Q: A tryptophan sits on a strand of this site, with arginine-bearing loop segments nearby. The target is a putative ATP-dependent zinc protease domain-containing protein from Alphaproteobacteria, possibly just one domain of it, and its partner is a 74-residue minibinder.

Target: MKACLIIGWREWVALPDLGIGAIKAKIDTGAATSALHAYKIRIEENPEGTVAHFCVHPRIRRRRPEILCSAPVHDIRTVRSSNGQSEQRIVVKTGLTLGPYTRPILLTLTNRDEMTFRMLIGREALRDRYVVNSAHSYSLNHEDLDNG

Starting binder: QPPLTEEEEIVEEFEEVARYHVKLGRYDSIAQYLASLESEKELKKLIEVFFEKYGKKMVYERDENGKFRVRLVQ

Predicted structure:
């Protein structure tokens, strides 16, 4: 059994298939599936498969850069809220670089303003490879100082 | 203490990003970050910052759509 990599509760990650070389992500063990804040989300249906097109602002405090992204759609769900309104959830498949690993993940696209991070990393993306140390941020930048 | 200027914020964020990826040997991720910039002035500045701190030279060009391509030379 390979030892898990210890990461902080937030890390810099990359989404190389989306053209995003760096984005801050919060680890959210309360969520099963990872999420990315995106806007101008549209779906293109092709005979070969469904593709989502969307925009991302990787920097939280800036409107630039705006990165135009596309990714294959894994799932589109219609979800009804408690007030009876219907809402689509679009889940894409894309590569996540976190520490020394780059692996495919499922990533929910969300347009809600509640995120203080552009990206949340859920349990599915962490499975069998990562352990979260809630006392540290960006632990892969630390000079071997986990727990001092 | 005065707030950071826009240039200082861009450099500070890049230094954080660069330190993270350099430690992991992920120069492709740094190049992709730089290629996503919209301002050539910012790109030139960050390439200089990267060389100053790590001794690694990035070069860039615009593709046919005007988007930057960035790669490590040494």

How are the variants judged?

A: Each is made from the reference, the best design so far, and compared with it. All structures and effects on binding are computed, with nothing measured at the bench.

Q: The first variant swaps E to Q at position 6, H to Q at 21 and K to R at 23, all in helix 1. E6 grazes target R62, H21 hydrogen-bonds to the backbone of target G21, and K23 rests against target N141. What happens?

A: The trio is predicted to destabilize the complex greatly, leaving no reliable binding mode. The blame can't be divided among the swaps.

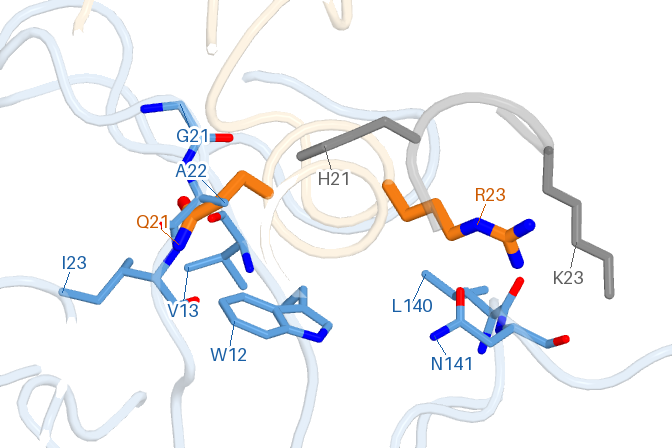
K to R at 23 and H to Q at 21, overlaid on the reference pose near target W12, G21 and N141, with old side chains gray, new ones orange and target residues blue. The close-ups each come from a single predicted structure, whose polar contacts are dashed; the description keeps to bonds found in a majority of the models.

Q: What about E to D at position 13? This helix 1 glutamate touches target W12 and R59, forming a salt bridge with the arginine.

A: Severe destabilization is predicted, and the binder can't be placed with confidence. Aspartate keeps the charge but is one carbon shorter, so reach probably matters.

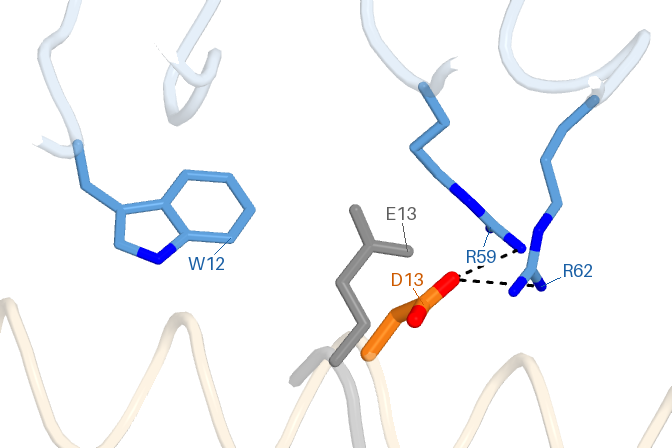
E to D at 13, with target W12, R59 and R62.

Q: And E to L at position 38? From a binder loop, E38 lies against target R64 and P65 and hydrogen-bonds to the backbone of E66.

A: This is also predicted to destabilize the complex heavily, with no dependable docking. Leucine can't make that hydrogen bond, and it likely suits the positively charged surroundings less well than an acid.

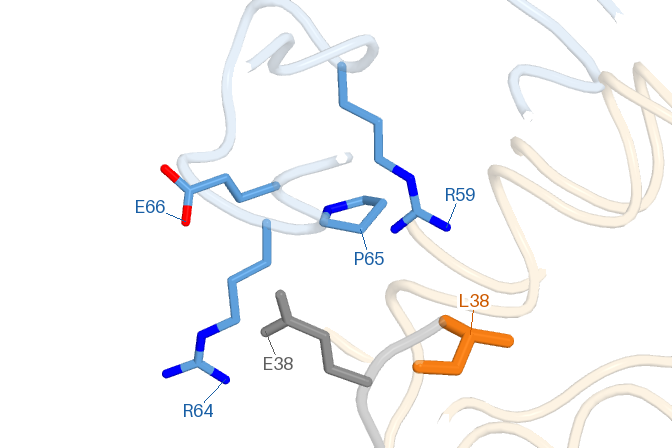
E to L at 38, overlaid on the reference pose near target R64, P65 and E66.

Q: Binder I10, in helix 1, leans on target R62. How does I to Y at position 10 fare?

A: Predicted stability is about the same, so the reference stays. Tyrosine only skims R62, while binder E42 gains a salt bridge to target R59. Close packing here seems dispensable.

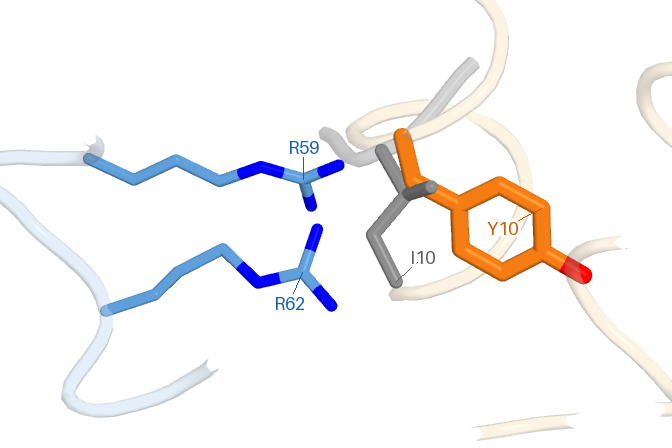
I to Y at 10, with target R59 and R62.

Q: What of H to F at position 21, where histidine bonds to the backbone of target G21?

A: It is predicted to stabilize the complex greatly and becomes the reference. F21 nestles against target W12, V13 and A22, and covering that nonpolar patch probably outweighs the lost hydrogen bond. Elsewhere, binder E16 gains a salt bridge to target K24, while binder R26 loses its bond to target G99 and its contact with P100.

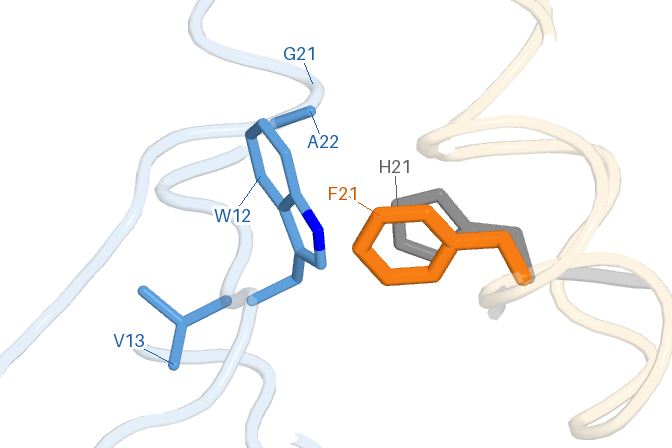
H to F at 21, with target W12, V13, G21 and A22.

Q: Next come Y to F at position 20, L to N at 24 and R to N at 26. Y20 hydrogen-bonds to target E11 and the W12 backbone, and touches W12, Y138 and L140. L24 meets target G99 and L140. R26, in the following loop, touches target T97 and bonds to T102.

A: Together they are predicted to destabilize the complex. F20 keeps the packing without the hydrogen bonds, N24 bonds to target N141, and N26 hardly reaches T97. Binder E13 gains contact with target W12, and E16 loses its bridge. Lost bonds and lost nonpolar contact may both contribute.

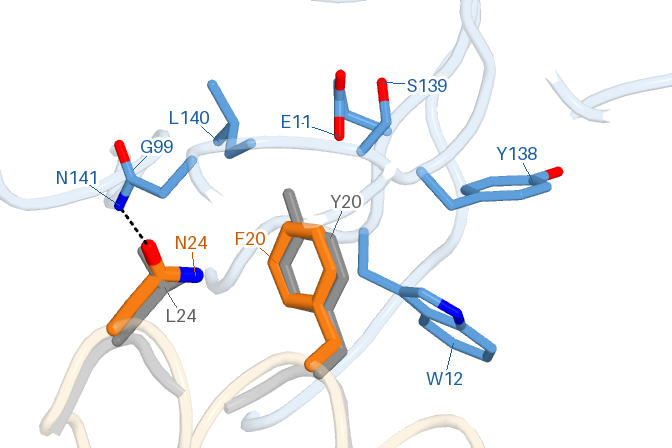
Y to F at 20 and L to N at 24, with target E11, W12, L140 and N141.

Q: The binder's loop residue L37 just brushes target R59. What does L to W at position 37 do?

A: It leaves predicted stability roughly level and isn't kept. W37 lies against target R59 and P65, and binder E13 picks up target W12. However, binder E38 loses its bond to target E66 and E16 its bridge, so gains and losses may cancel.

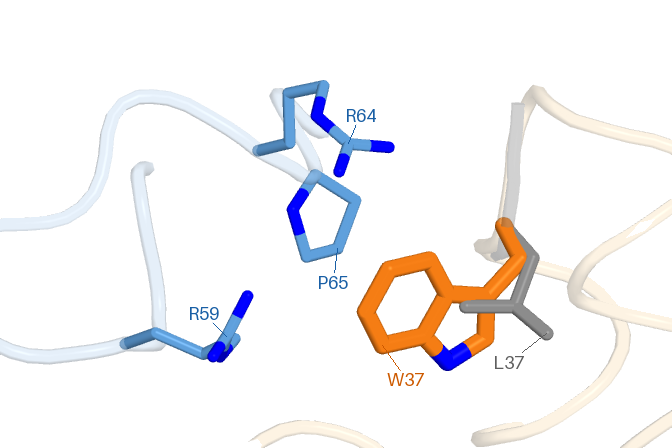
L to W at 37, with target R59, R64 and P65.

Q: In helix 3, E42 forms a salt bridge with target R64. How about E to D at position 42?

A: Little change is predicted, and the reference stands. The shorter acid has no lasting target contact, which suggests this bridge adds little.

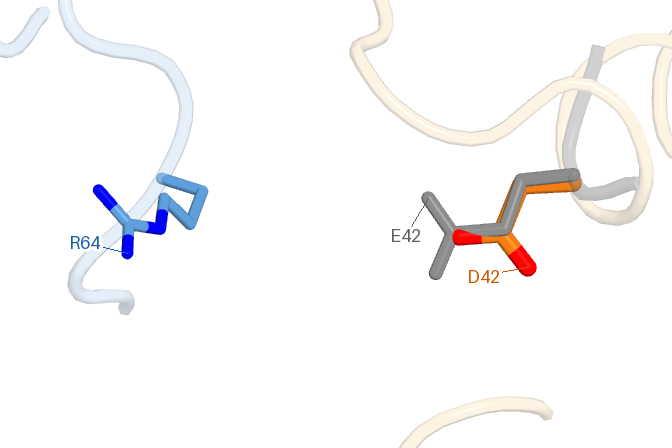
E to D at 42, with target R64.

Q: Take Q to T at position 32, in helix 2. The glutamine bonds to the backbone of target P16 and lies along P16, G19, I20 and G21.

A: The complex is predicted to be about as stable, so glutamine stays. Threonine gives up P16 but still covers target G19, I20 and G21, which is apparently enough.

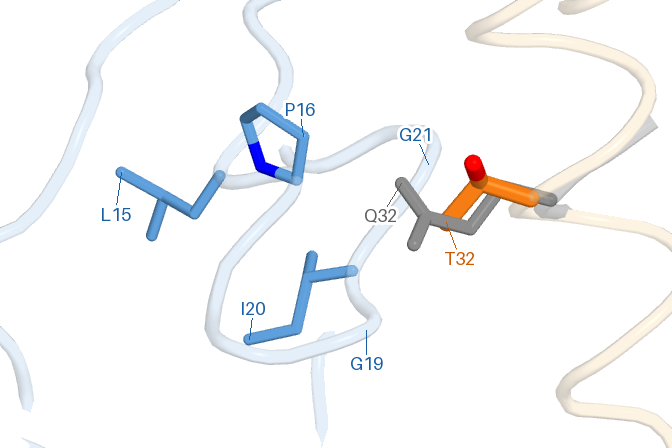
Q to T at 32, with target P16, G19, I20 and G21.

Q: And K to M at position 53, a helix 3 residue with no persistent target contact?

A: That is predicted to be neutral and isn't carried forward. Methionine doesn't engage the target either, the likely reason. Binder E13 gains target W12 and E16 loses its bridge, with no evident net effect.

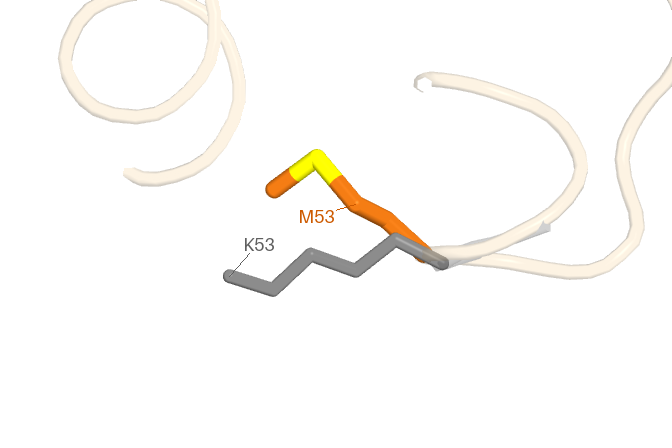
K to M at 53, with no target residue near enough to draw.

Q: Another variant combines E to M at position 13, K to M at 23 and L to E at 37. In the reference, E13 bridges to target R59 and R62, K23 touches target N141, and L37 grazes R59.

A: A large destabilization is predicted, without a trustworthy bound structure. Removing the acid at 13 is a plausible cause, given the aspartate result, but the other swaps may share in it.

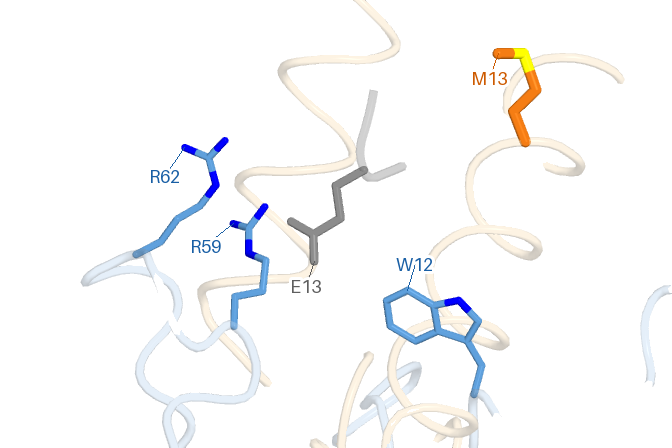
E to M at 13, overlaid on the reference pose near target W12, R59 and R62.

Q: What about L to Y at position 24, Y to S at 33 and E to W at 42? L24 contacts target G99 and L140, Y33 in helix 2 covers target G21 and A22, and E42 pairs with target R64.

A: The set is predicted to destabilize the complex sharply, and no clear placement emerges. Serine may leave a gap where the ring was, or the larger newcomers may crowd the target, but no swap is isolated.

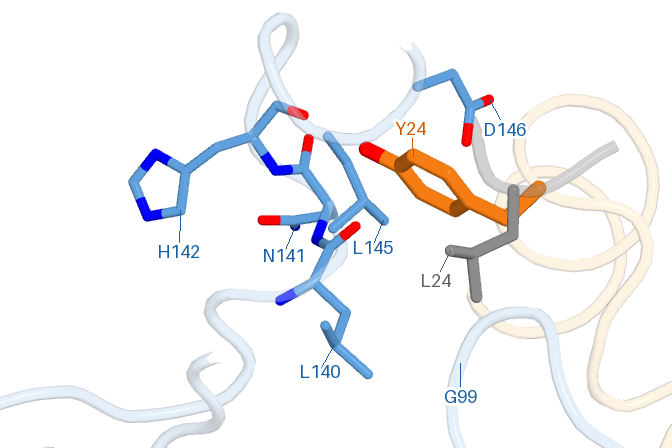
L to Y at 24, overlaid on the reference pose near target G99, L140 and N141.

Q: How does F to Q at position 21 compare, with the ring sitting against target W12, V13 and A22?

A: Predicted stability falls steeply, and the binder's position becomes uncertain. A flexible polar amide is probably a poor substitute for a ring on this nonpolar patch.

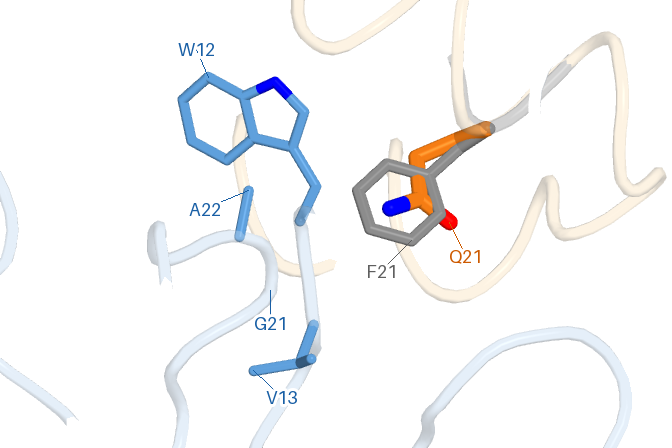
F to Q at 21, overlaid on the reference pose near target W12, V13 and A22.

Q: And L to N at position 24 alone, where leucine touches target G99 and L140?

A: It is predicted to destabilize the complex. Asparagine keeps G99 but loses L140, while binder R26 gains target P100 and E16 loses its bridge. Nonpolar contact with L140 seems useful, and this swap could explain some of the earlier setback with positions 20 and 26.

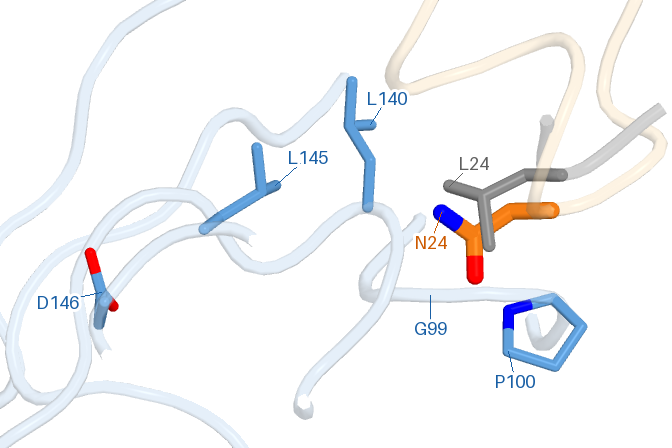
L to N at 24, with target G99, P100 and L140.

Q: Now consider K to R at position 23, S to A at 36 and L to W at 37. K23 touches target N141, S36 in helix 2 meets target I67, and L37 skims target R59.

A: The combination is predicted to stabilize the complex and becomes the reference. R23 makes a backbone hydrogen bond to target H142, A36 contacts target P65 and I67, and W37 spreads over target R59, R64 and P65. Binder E13 gains target W12, and E16 loses its bridge. Fuller coverage of the arginine-rich loop may help, but W37 alone is neutral, and no single swap can take the credit.

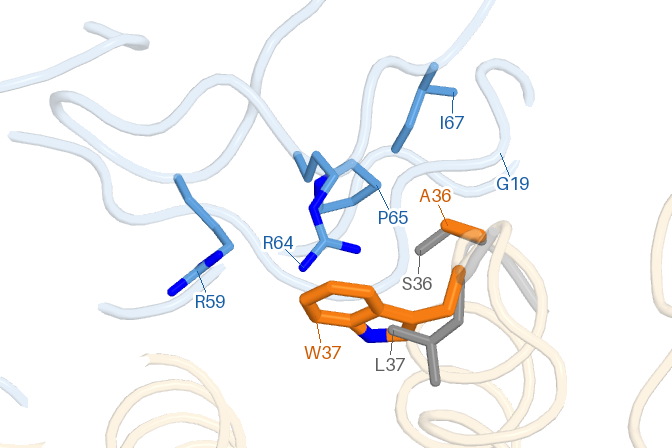
S to A at 36 and L to W at 37, with target R59, R64, P65 and I67.

Q: What does Q to V at position 32 do here? Glutamine still bonds to target P16 and lines G19, I20 and G21.

A: No real shift in stability is predicted, and the reference holds. Like threonine, valine keeps G19 through G21 without P16, so that hydrogen bond looks optional. Binder E13 also loses contact with target W12.

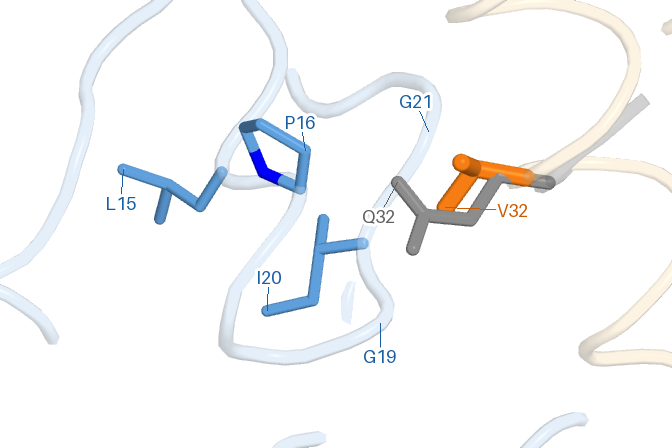
Q to V at 32, with target P16, G19, I20 and G21.

Q: Suppose the swaps are R to K at position 23, S to N at 29 and R to E at 71. R23 has its backbone bond to target H142, S29 in helix 2 brushes target A14 and G21, and R71 in strand 2 has no regular target partner.

A: Stability is predicted to stay much the same, and none is adopted. K23 returns to target N141, N29 lightly touches target A14, G21 and T97, and E71 remains unengaged. Binder L24 loses target L140, so that contact isn't always essential. Arginine at 23 seems unnecessary, though the swaps could offset one another.

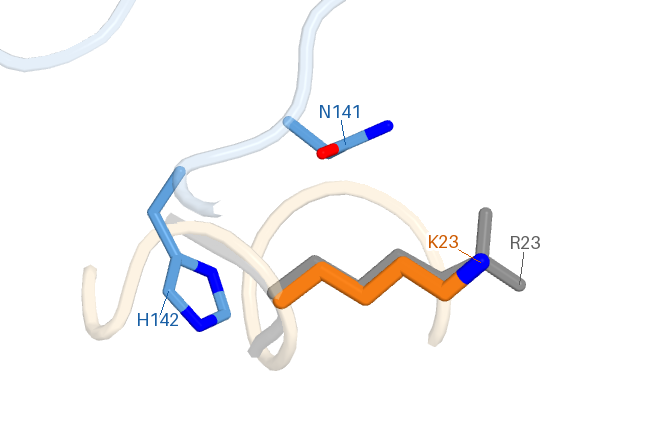
R to K at 23, with target N141 and H142.

Q: How about Q to D at position 32, replacing the glutamine along target P16 and G19 through G21?

A: Aspartate is predicted to destabilize the complex severely, with no credible bound arrangement. Since threonine and valine are tolerated, shortening alone is an unlikely cause. More probably, a charge is costly to bury against this uncharged stretch and its backbone carbonyls.

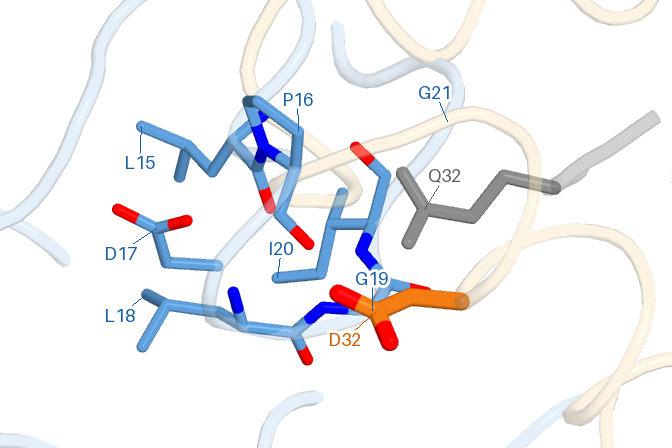
Q to D at 32, overlaid on the reference pose near target P16, D17, G19 and I20.

Q: And F to V at position 21, where phenylalanine covers target W12, V13 and A22?

A: The prediction is a strongly destabilized complex with no settled geometry. Being nonpolar is apparently insufficient: valine likely falls short of the patch, and its branched shape also suits a helix less well.

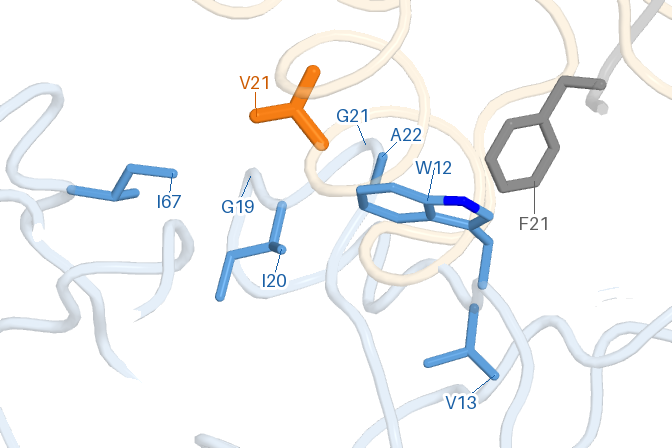
F to V at 21, overlaid on the reference pose near target W12, V13 and A22.

Q: Which design comes out best overall?

A: The one carrying H to F at position 21, K to R at 23, S to A at 36 and L to W at 37. Its complex is predicted to be far more stable than the starting one, with a confidently modelled interface.

Final binder: QPPLTEEEEIVEEFEEVARYFVRLGRYDSIAQYLAAWESEKELKKLIEVFFEKYGKKMVYERDENGKFRVRLVQ

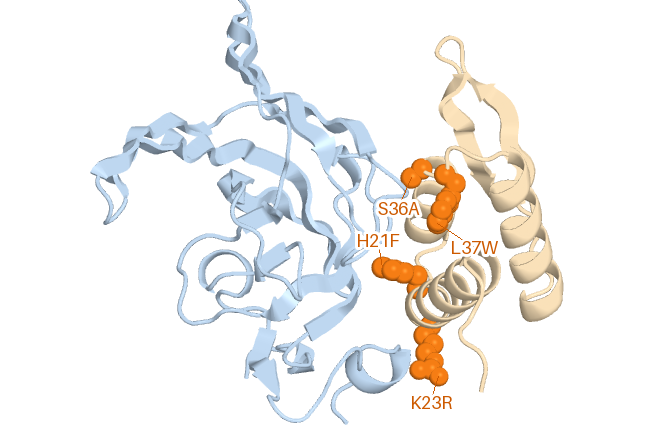
The whole final complex, with the target pale blue, the binder pale orange and side chains that differ from the start as orange spheres.

Q: So what does this target want from a binder?

A: The predictions favor a helix built around target W12. On the binder, that means phenylalanine at 21 for the nonpolar patch, a full-length glutamate at 13 to reach target R59, and leucine at 24. Tyrosines at 20 and 33 add ring contacts, and Y20 adds hydrogen bonds, though neither is varied alone. Against the target's arginine-rich loop, the predictions favor glutamate at 38, with alanine at 36 and tryptophan at 37 as part of a combination. Position 32 accepts uncharged glutamine, threonine or valine, and positions 10, 42 and 53 tolerate the single swaps tried.

The choices to avoid, on these predictions, are a small or polar residue at 21, a shorter acid at 13, asparagine at 24, aspartate at 32 and leucine at 38.